# Fitting a nanobody to a bacterial CAP domain

A histidine sits in a surface loop of our target, a bacterial CAP domain-containing protein, with a second histidine on a helix nearby. Our starting nanobody reaches both with its third binding loop, CDR3. All structures here are computed, and every binding outcome is judged from those models rather than measured.

Target sequence: MNQERAKRGCRAVTSDARLTQAAQGHSADMARRGFFDHTNPDGKSPGDRITATGYRWSTYGENIAKGQPTPASVMKAWMNSPGHRANILNCKFAEIGIGVVKSGGPYWTQVFGTAR

Starting nanobody: QVQLVESGGGSVQAGGSLRLSCAASGRTFSTYTMAWFRQAPGKERENVAVIGGSGGSTYYAESVKGRFTISRDNAKNTVYLQMNSLKPEDTAVYYCAAYRDSSAFGGFEEGYDYWGQGTQVTVSS

The predicted pose of the binder on its target:
Amino acid sequence: MNQERAKRGCRAVTSDARLTQAAQGHSADMARRGFFDHTNPDGKSPGDRITATGYRWSTYGENIAKGQPTPASVMKAWMNSPGHRANILNCKFAEIGIGVVKSGGPYWTQVFGTAR
Amino acid sequence: QVQLVESGGGSVQAGGSLRLSCAASGRTFSTYTMAWFRQAPGKERENVAVIGGSGGSTYYAESVKGRFTISRDNAKNTVYLQMNSLKPEDTAVYYCAAYRDSSAFGGFEEGYDYWGQGTQVTVSS
């Protein structure tokens, strides 16, 4: 994905452990409780999950997917969707976290952030 | 196809409130991430708020946090923006927009496929 961002002139995003914790936790939650939504059954948003890790965001974005078997296939699907592609190509984001759980899905969560 | 029509704009004095509505037509309103954007004269259009298809996830620009509330009524195919404690810098044309898919959440305007015509909000001091 950083190749696609470079074509746009964006800086590369780097992995962040707190964003990864939020993304992995959400993928695990979707698999465990059998839902597919940015809002979990407890009413928590992507922003709530990121804040809970201690990441102090100024902005964020989230892409989710269910069923794609490989990282390449999910990335292709996201790049062919205007909303998902907009998050990937948003030059304001500096950091990323990715989580996947294969049980019942696979369930994919991709979280982007810009720290305060 | 989705058509979006904004209403509720107008003139108000600073400190006042307005409620904007965005009526959607089309097949799958409840699957769309919806947002409000605004464009002040001579400025770039900016995201104000985002709401997920289920209505549970919201995002607000820092300049409006605590003053504006986005909500949706899926039975009426309508998204609302309640704007309280309005300031002159909130003066802009406000646009409703929709993502085609509820599995992306973000405020970057390039991802929004459908846009309304806009409604003018003017806040006088």

CDR3 hydrogen-bonds to those histidines, target His38 and His84, and to the backbone of a target strand at Glu62 and Ile64. The second binding loop, CDR2, lies alongside. Below, residues belong to the nanobody unless marked as the target's.

## Gly52→Ser

Q: Gly52 in CDR2 makes no lasting target contact. With serine there, does the binder hold on any differently?

A: Yes, it is predicted to hold on better, and the change stays. Ser52 only brushes target Thr39 while contacts shift elsewhere, so the benefit may be indirect, perhaps a steadier loop.

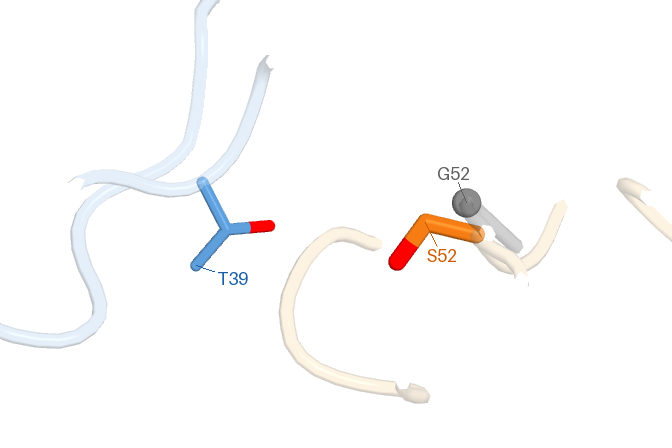
Gly52→Ser beside target Thr39, with the old side chain gray, the new one orange and target residues blue. In every panel, a dashed line is a polar contact in that particular model; only those that persist from model to model count as bonds in the text.

## Gly106→Thr

Q: Gly106 in CDR3 grazes target Tyr60 and Gly61. Is a threonine mutant worth pursuing?

A: No, modelled binding is worse. Thr106 hydrogen-bonds to target Asn87, but neighbouring Gly107 loses its backbone bond to target Tyr60, which may outweigh the gain.

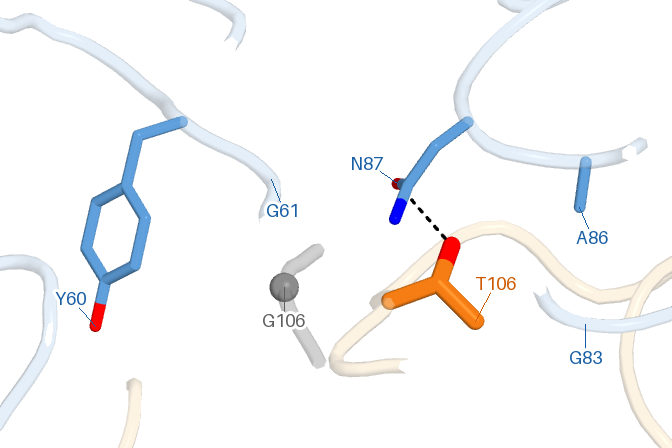
Gly106→Thr with target Tyr60, Gly61 and Asn87.

## Tyr59→His + Tyr99→Phe

Q: Tyr59 in CDR2 rests against target Trp57, Thr59 and Tyr60, hydrogen-bonding to the threonine. Tyr99 in CDR3 touches and hydrogen-bonds to target Gly83. How does this pair of changes affect affinity?

A: Predicted affinity falls sharply, and no reliable binding arrangement emerges. Both tyrosine hydroxyls disappear together, so neither change can be blamed alone.

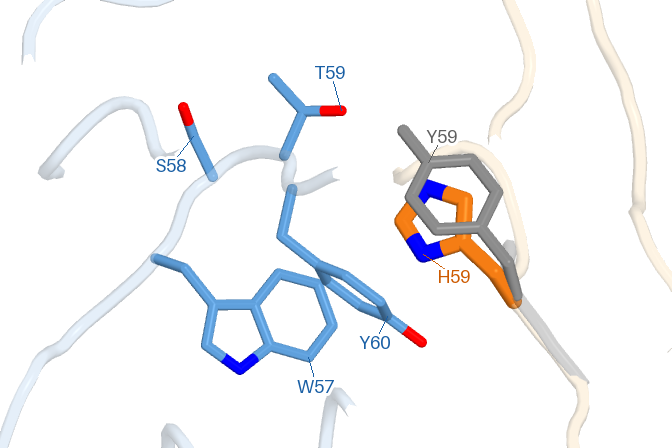
Tyr59→His with target Trp57, Thr59 and Tyr60.

## Ser103→Gly

Q: Ser103 in CDR3 nestles against target Phe36 and Ile64, and its hydroxyl bonds to target His84. Does glycine alter the hold?

A: Yes, the predicted hold is far weaker. Gly103 keeps the backbone bonds but loses the packing and the hydroxyl bond, suggesting the side chain anchors the loop.

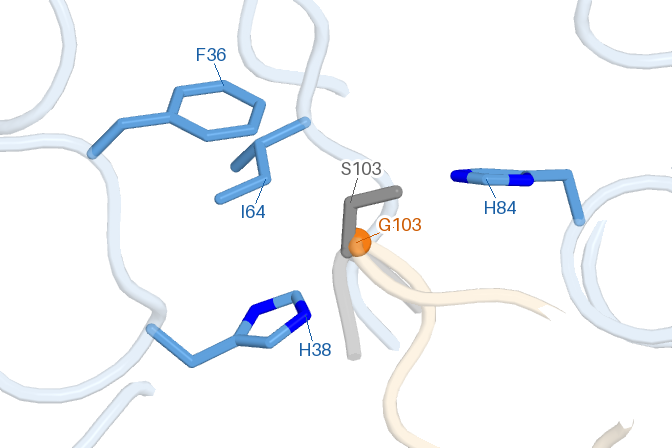
Ser103→Gly among target Phe36, His38, Ile64 and His84.

## Tyr99→Asp + Gly106→Thr

Q: Tyr99 leans on target Gly83, while Gly106 skims target Tyr60 and Gly61. Is this double mutant worth pursuing?

A: Yes, it is predicted to bind better, and both changes join Ser52 in the best design so far. Asp99 hardly reaches target Gly83, Thr106 bonds to target Asn87, and Phe108 regains contact with target Asn90. Since Thr106 alone hurt, Asp99 makes the difference in this pairing, perhaps because removing a bulky ring lets the loop settle. Asp99 alone is untested.

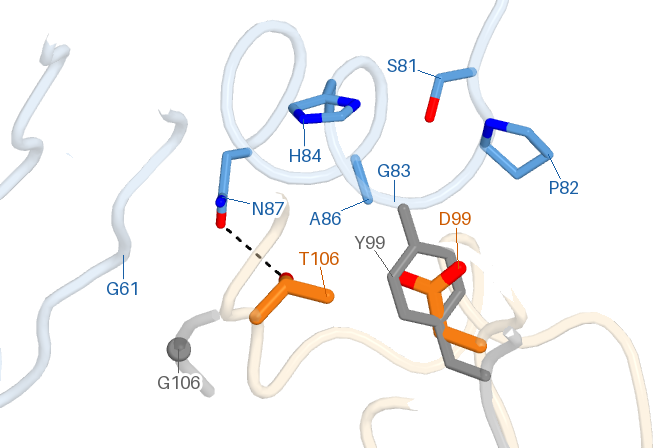
Tyr99→Asp + Gly106→Thr near target Gly83 and Asn87.

## Ser103→Gly, with Asp99 and Thr106

Q: Ser103 still meets target Phe36, Ile64 and His84. How does glycine change affinity in this updated loop?

A: It is expected to lower it. The same packing and hydroxyl bond vanish, as does Ser102's backbone bond to target His38, again suggesting an anchoring role.

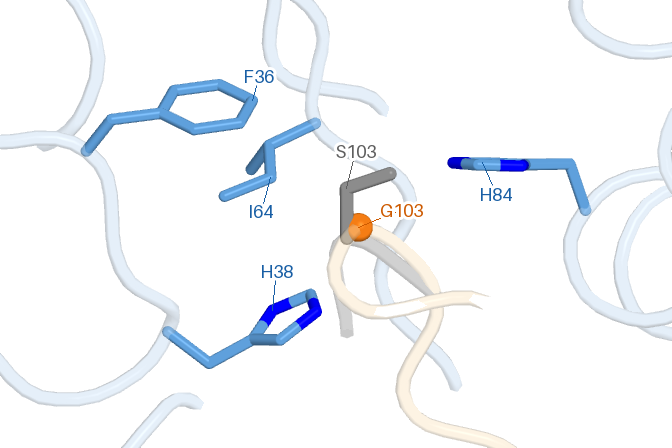
Ser103→Gly with target Phe36, Ile64 and His84.

## Gly111→Ala

Q: Gly111 in CDR3 lightly touches target Pro82, Gly83 and Ala86. Does alanine make the binder hold differently?

A: Yes, the modelled hold weakens. Ala111 presses on target Gly83, while Tyr59 loses its packing against target Thr59. The added methyl may nudge the binder out of position.

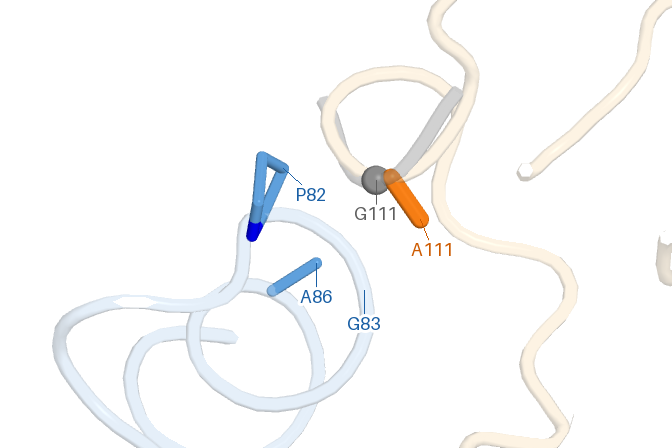
Gly111→Ala facing target Pro82, Gly83 and Ala86.

## Ala104→Gly

Q: Ala104 in CDR3 tucks against target Gly83 and His84, its backbone bonding to target His38. Is glycine worth pursuing?

A: No, predicted binding is much worse. Gly104 bonds to both target histidines through its backbone but loses the packing. Alanine's methyl probably fills a small space and restrains the loop.

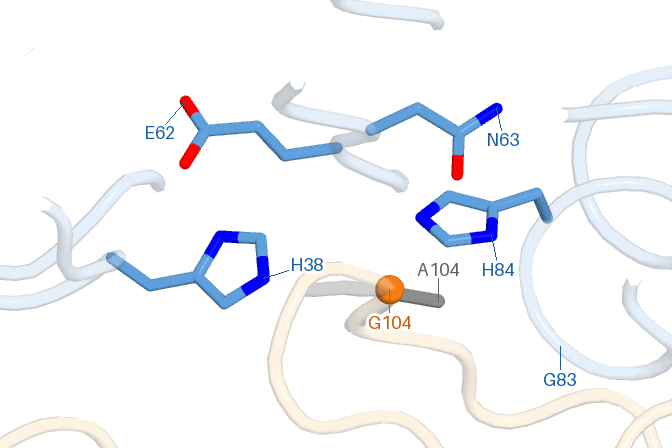
Ala104→Gly with target His38, Gly83 and His84.

## Tyr59→Asn

Q: Tyr59 spans target Trp57, Thr59 and Tyr60. What does asparagine do to affinity?

A: Computed affinity drops. Asn59 still touches both aromatic residues but loses the packing and hydrogen bond with target Thr59, probably because it is too short.

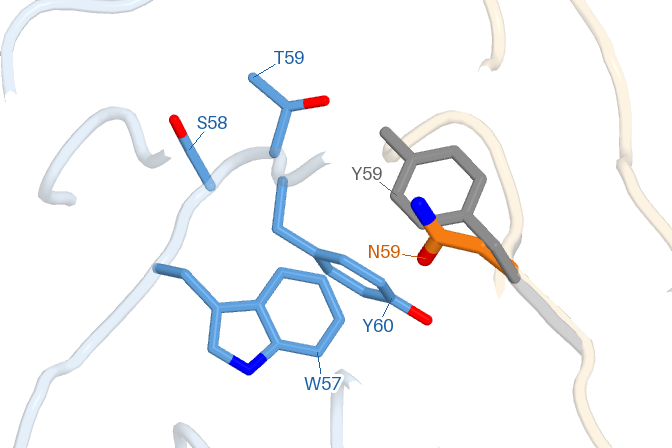
Tyr59→Asn beside target Trp57, Thr59 and Tyr60.

## Ser102→Ala + Ser103→Lys

Q: Ser102's backbone bonds to target His38, and Ser103's hydroxyl to target His84. Does replacing both alter the hold?

A: Yes, it is predicted to loosen. The backbone bonds survive and Lys103 still lies against target Phe36 and Ile64, but the side-chain bond to target His84 goes. That loss is a plausible cause, though the two changes are not separated.

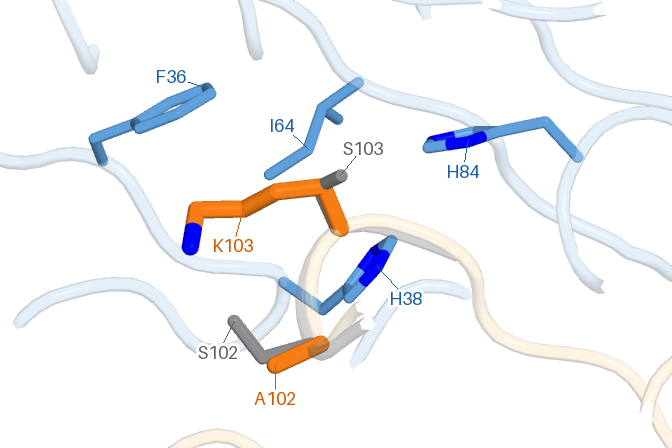
Ser102→Ala + Ser103→Lys among target Phe36, His38, Ile64 and His84.

## Asp113→Asn

Q: Asp113, late in CDR3, just reaches target Pro82. Is asparagine worth pursuing?

A: Yes, modelled binding improves, and the change is carried forward. Asn113 settles against target Pro82, although Asp101 loses a hydrogen bond to target Ser81. A neutral amide is probably easier than a charge to place beside proline's nonpolar ring.

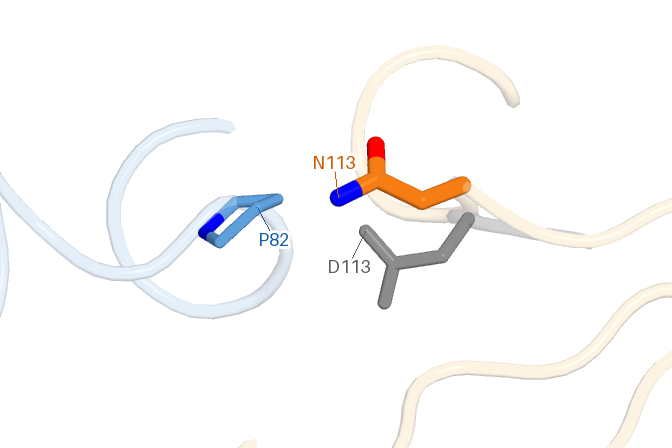
Asp113→Asn next to target Pro82.

## Glu110→Asp

Q: Glu110 in CDR3 forms a salt bridge with target Arg8. How does the shorter acid change affinity?

A: Predicted affinity is about the same, so Glu110 stays. Asp110 keeps the bridge, which may be enough even though Phe108 slips off target Arg8.

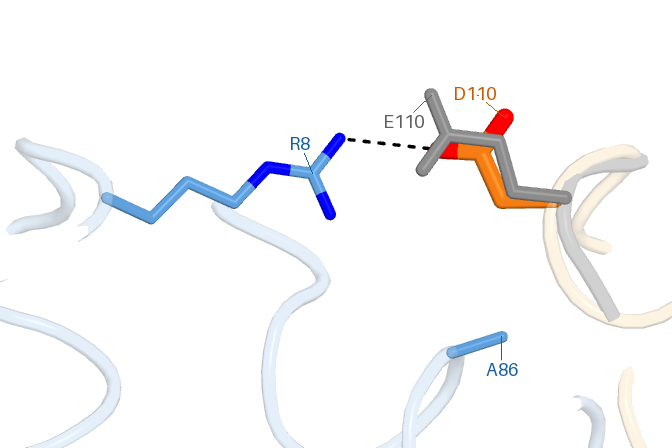
Glu110→Asp with target Arg8 and Ala86.

## Phe105→Arg

Q: Phe105 in CDR3 sits against target His38 and Tyr60, with backbone bonds to target Glu62 and Asn87. Does arginine hold on any differently?

A: Yes, the predicted hold is far worse, with no dependable placement on the target. A flexible, charged side chain is probably a poor substitute for the nonpolar ring.

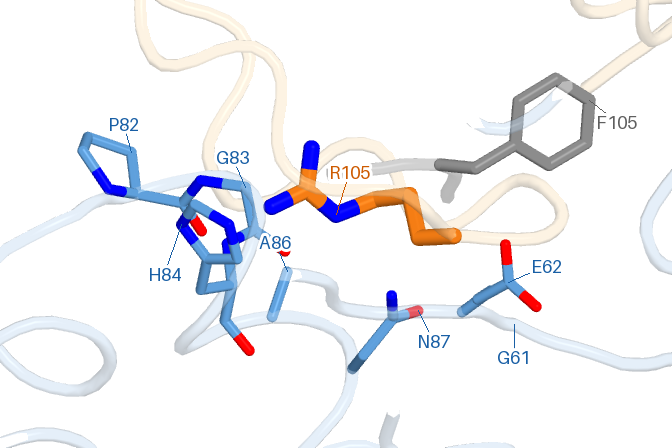
Phe105→Arg overlaid on the earlier design's pose, near target Glu62, His84 and Asn87.

## Gly111→Ala, with Asn113

Q: Gly111 still skims target Pro82, Gly83 and Ala86. Is alanine worth pursuing now?

A: No, it is again predicted to bind worse. Ala111 makes the same faint contacts, while Asn113 loses its packing with target Pro82 and Phe108 with target Arg8. The loop may need glycine's small size or backbone freedom.

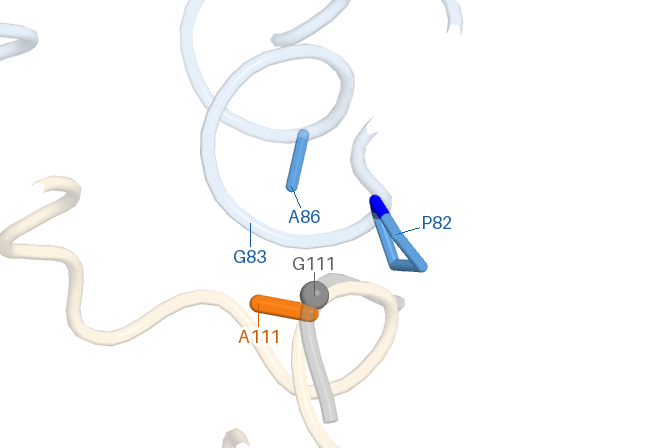
Gly111→Ala beside target Pro82, Gly83 and Ala86.

## Ala104→Gly, with Asn113

Q: Ala104 still fits against target Gly83 and His84. How does glycine affect affinity here?

A: Expected affinity falls. Gly104 again trades packing for a backbone bond to target His84, and Thr106's new contact with target Gly83 apparently cannot compensate.

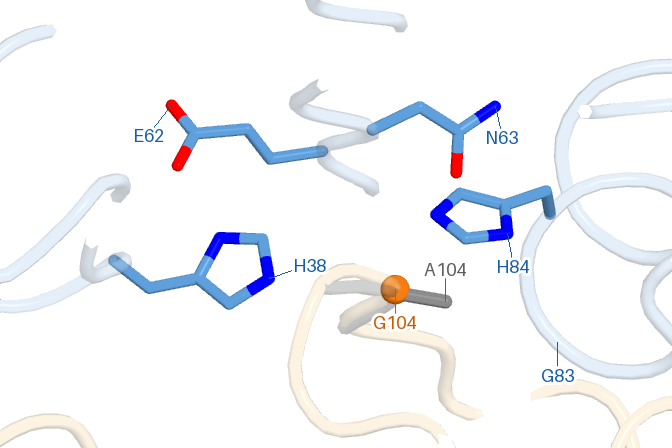
Ala104→Gly near target His38, Gly83 and His84.

## Ala104→Gly + Glu110→Asp

Q: Ala104 contacts target Gly83 and His84, and Glu110 pairs with target Arg8. Does shortening both alter the hold?

A: Yes, the computed hold weakens. Gly104 loses its packing, and Asp110 now loses the salt bridge, merely brushing target Pro82 and Ala86. The glycine change hurts alone, so it could account for the result.

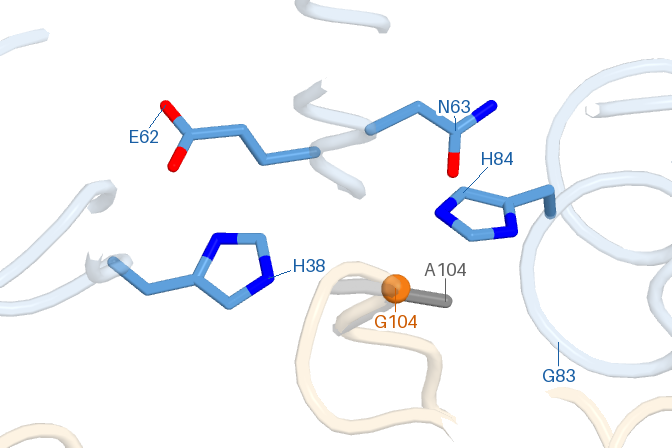
Ala104→Gly with target His38, Glu62, Gly83 and His84.

## Asp101→Gly

Q: Asp101 in CDR3 makes light contact with target Ser81 and His84. Is a glycine mutant worth pursuing?

A: No, predicted binding is far worse. Gly101 has no lasting target contact, but losing such light touches does not explain so large a drop. Aspartate may help shape the loop.

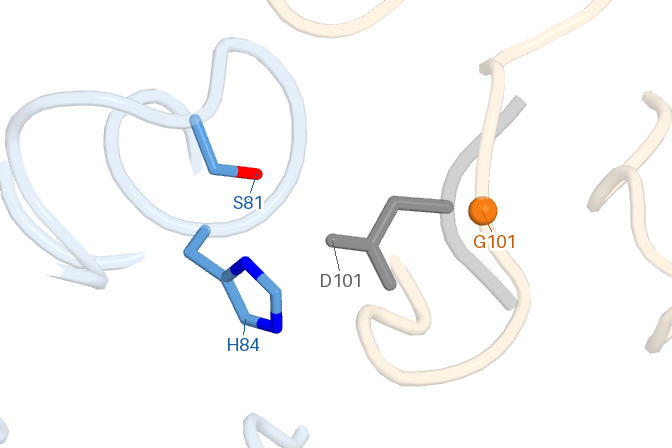
Asp101→Gly near target Ser81 and His84.

## What this target wants

The best design overall carries Gly52→Ser + Tyr99→Asp + Gly106→Thr + Asp113→Asn. It is predicted to bind far better than the start, with a confidently modelled interface.

Final nanobody: QVQLVESGGGSVQAGGSLRLSCAASGRTFSTYTMAWFRQAPGKERENVAVISGSGGSTYYAESVKGRFTISRDNAKNTVYLQMNSLKPEDTAVYYCAADRDSSAFTGFEEGYNYWGQGTQVTVSS

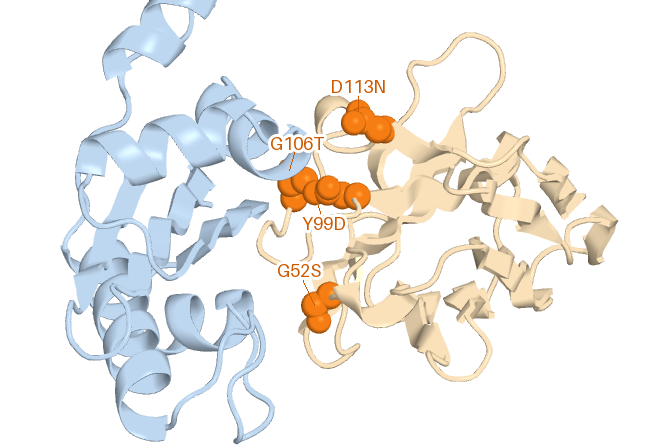
The final complex, with the target pale blue, the binder pale orange and changed side chains as orange spheres.

The predictions favor an interface carried by CDR3 positions 102 to 105, whose backbone bonds to the target's two histidines and adjoining strand. They prefer a small hydroxyl side chain at 103, a methyl at 104 and an aromatic ring at 105. Around that core, they favor tyrosine at 59 to span the target's Trp57 to Tyr60 stretch, a neutral amide at 113 beside target Pro82, serine at 52, and Asp99 together with Thr106. Either acid serves at 110, opposite target Arg8, when Ala104 is present.

The models disfavor glycine at 101, 103 or 104, arginine at 105, asparagine at 59, and even one added methyl at Gly111.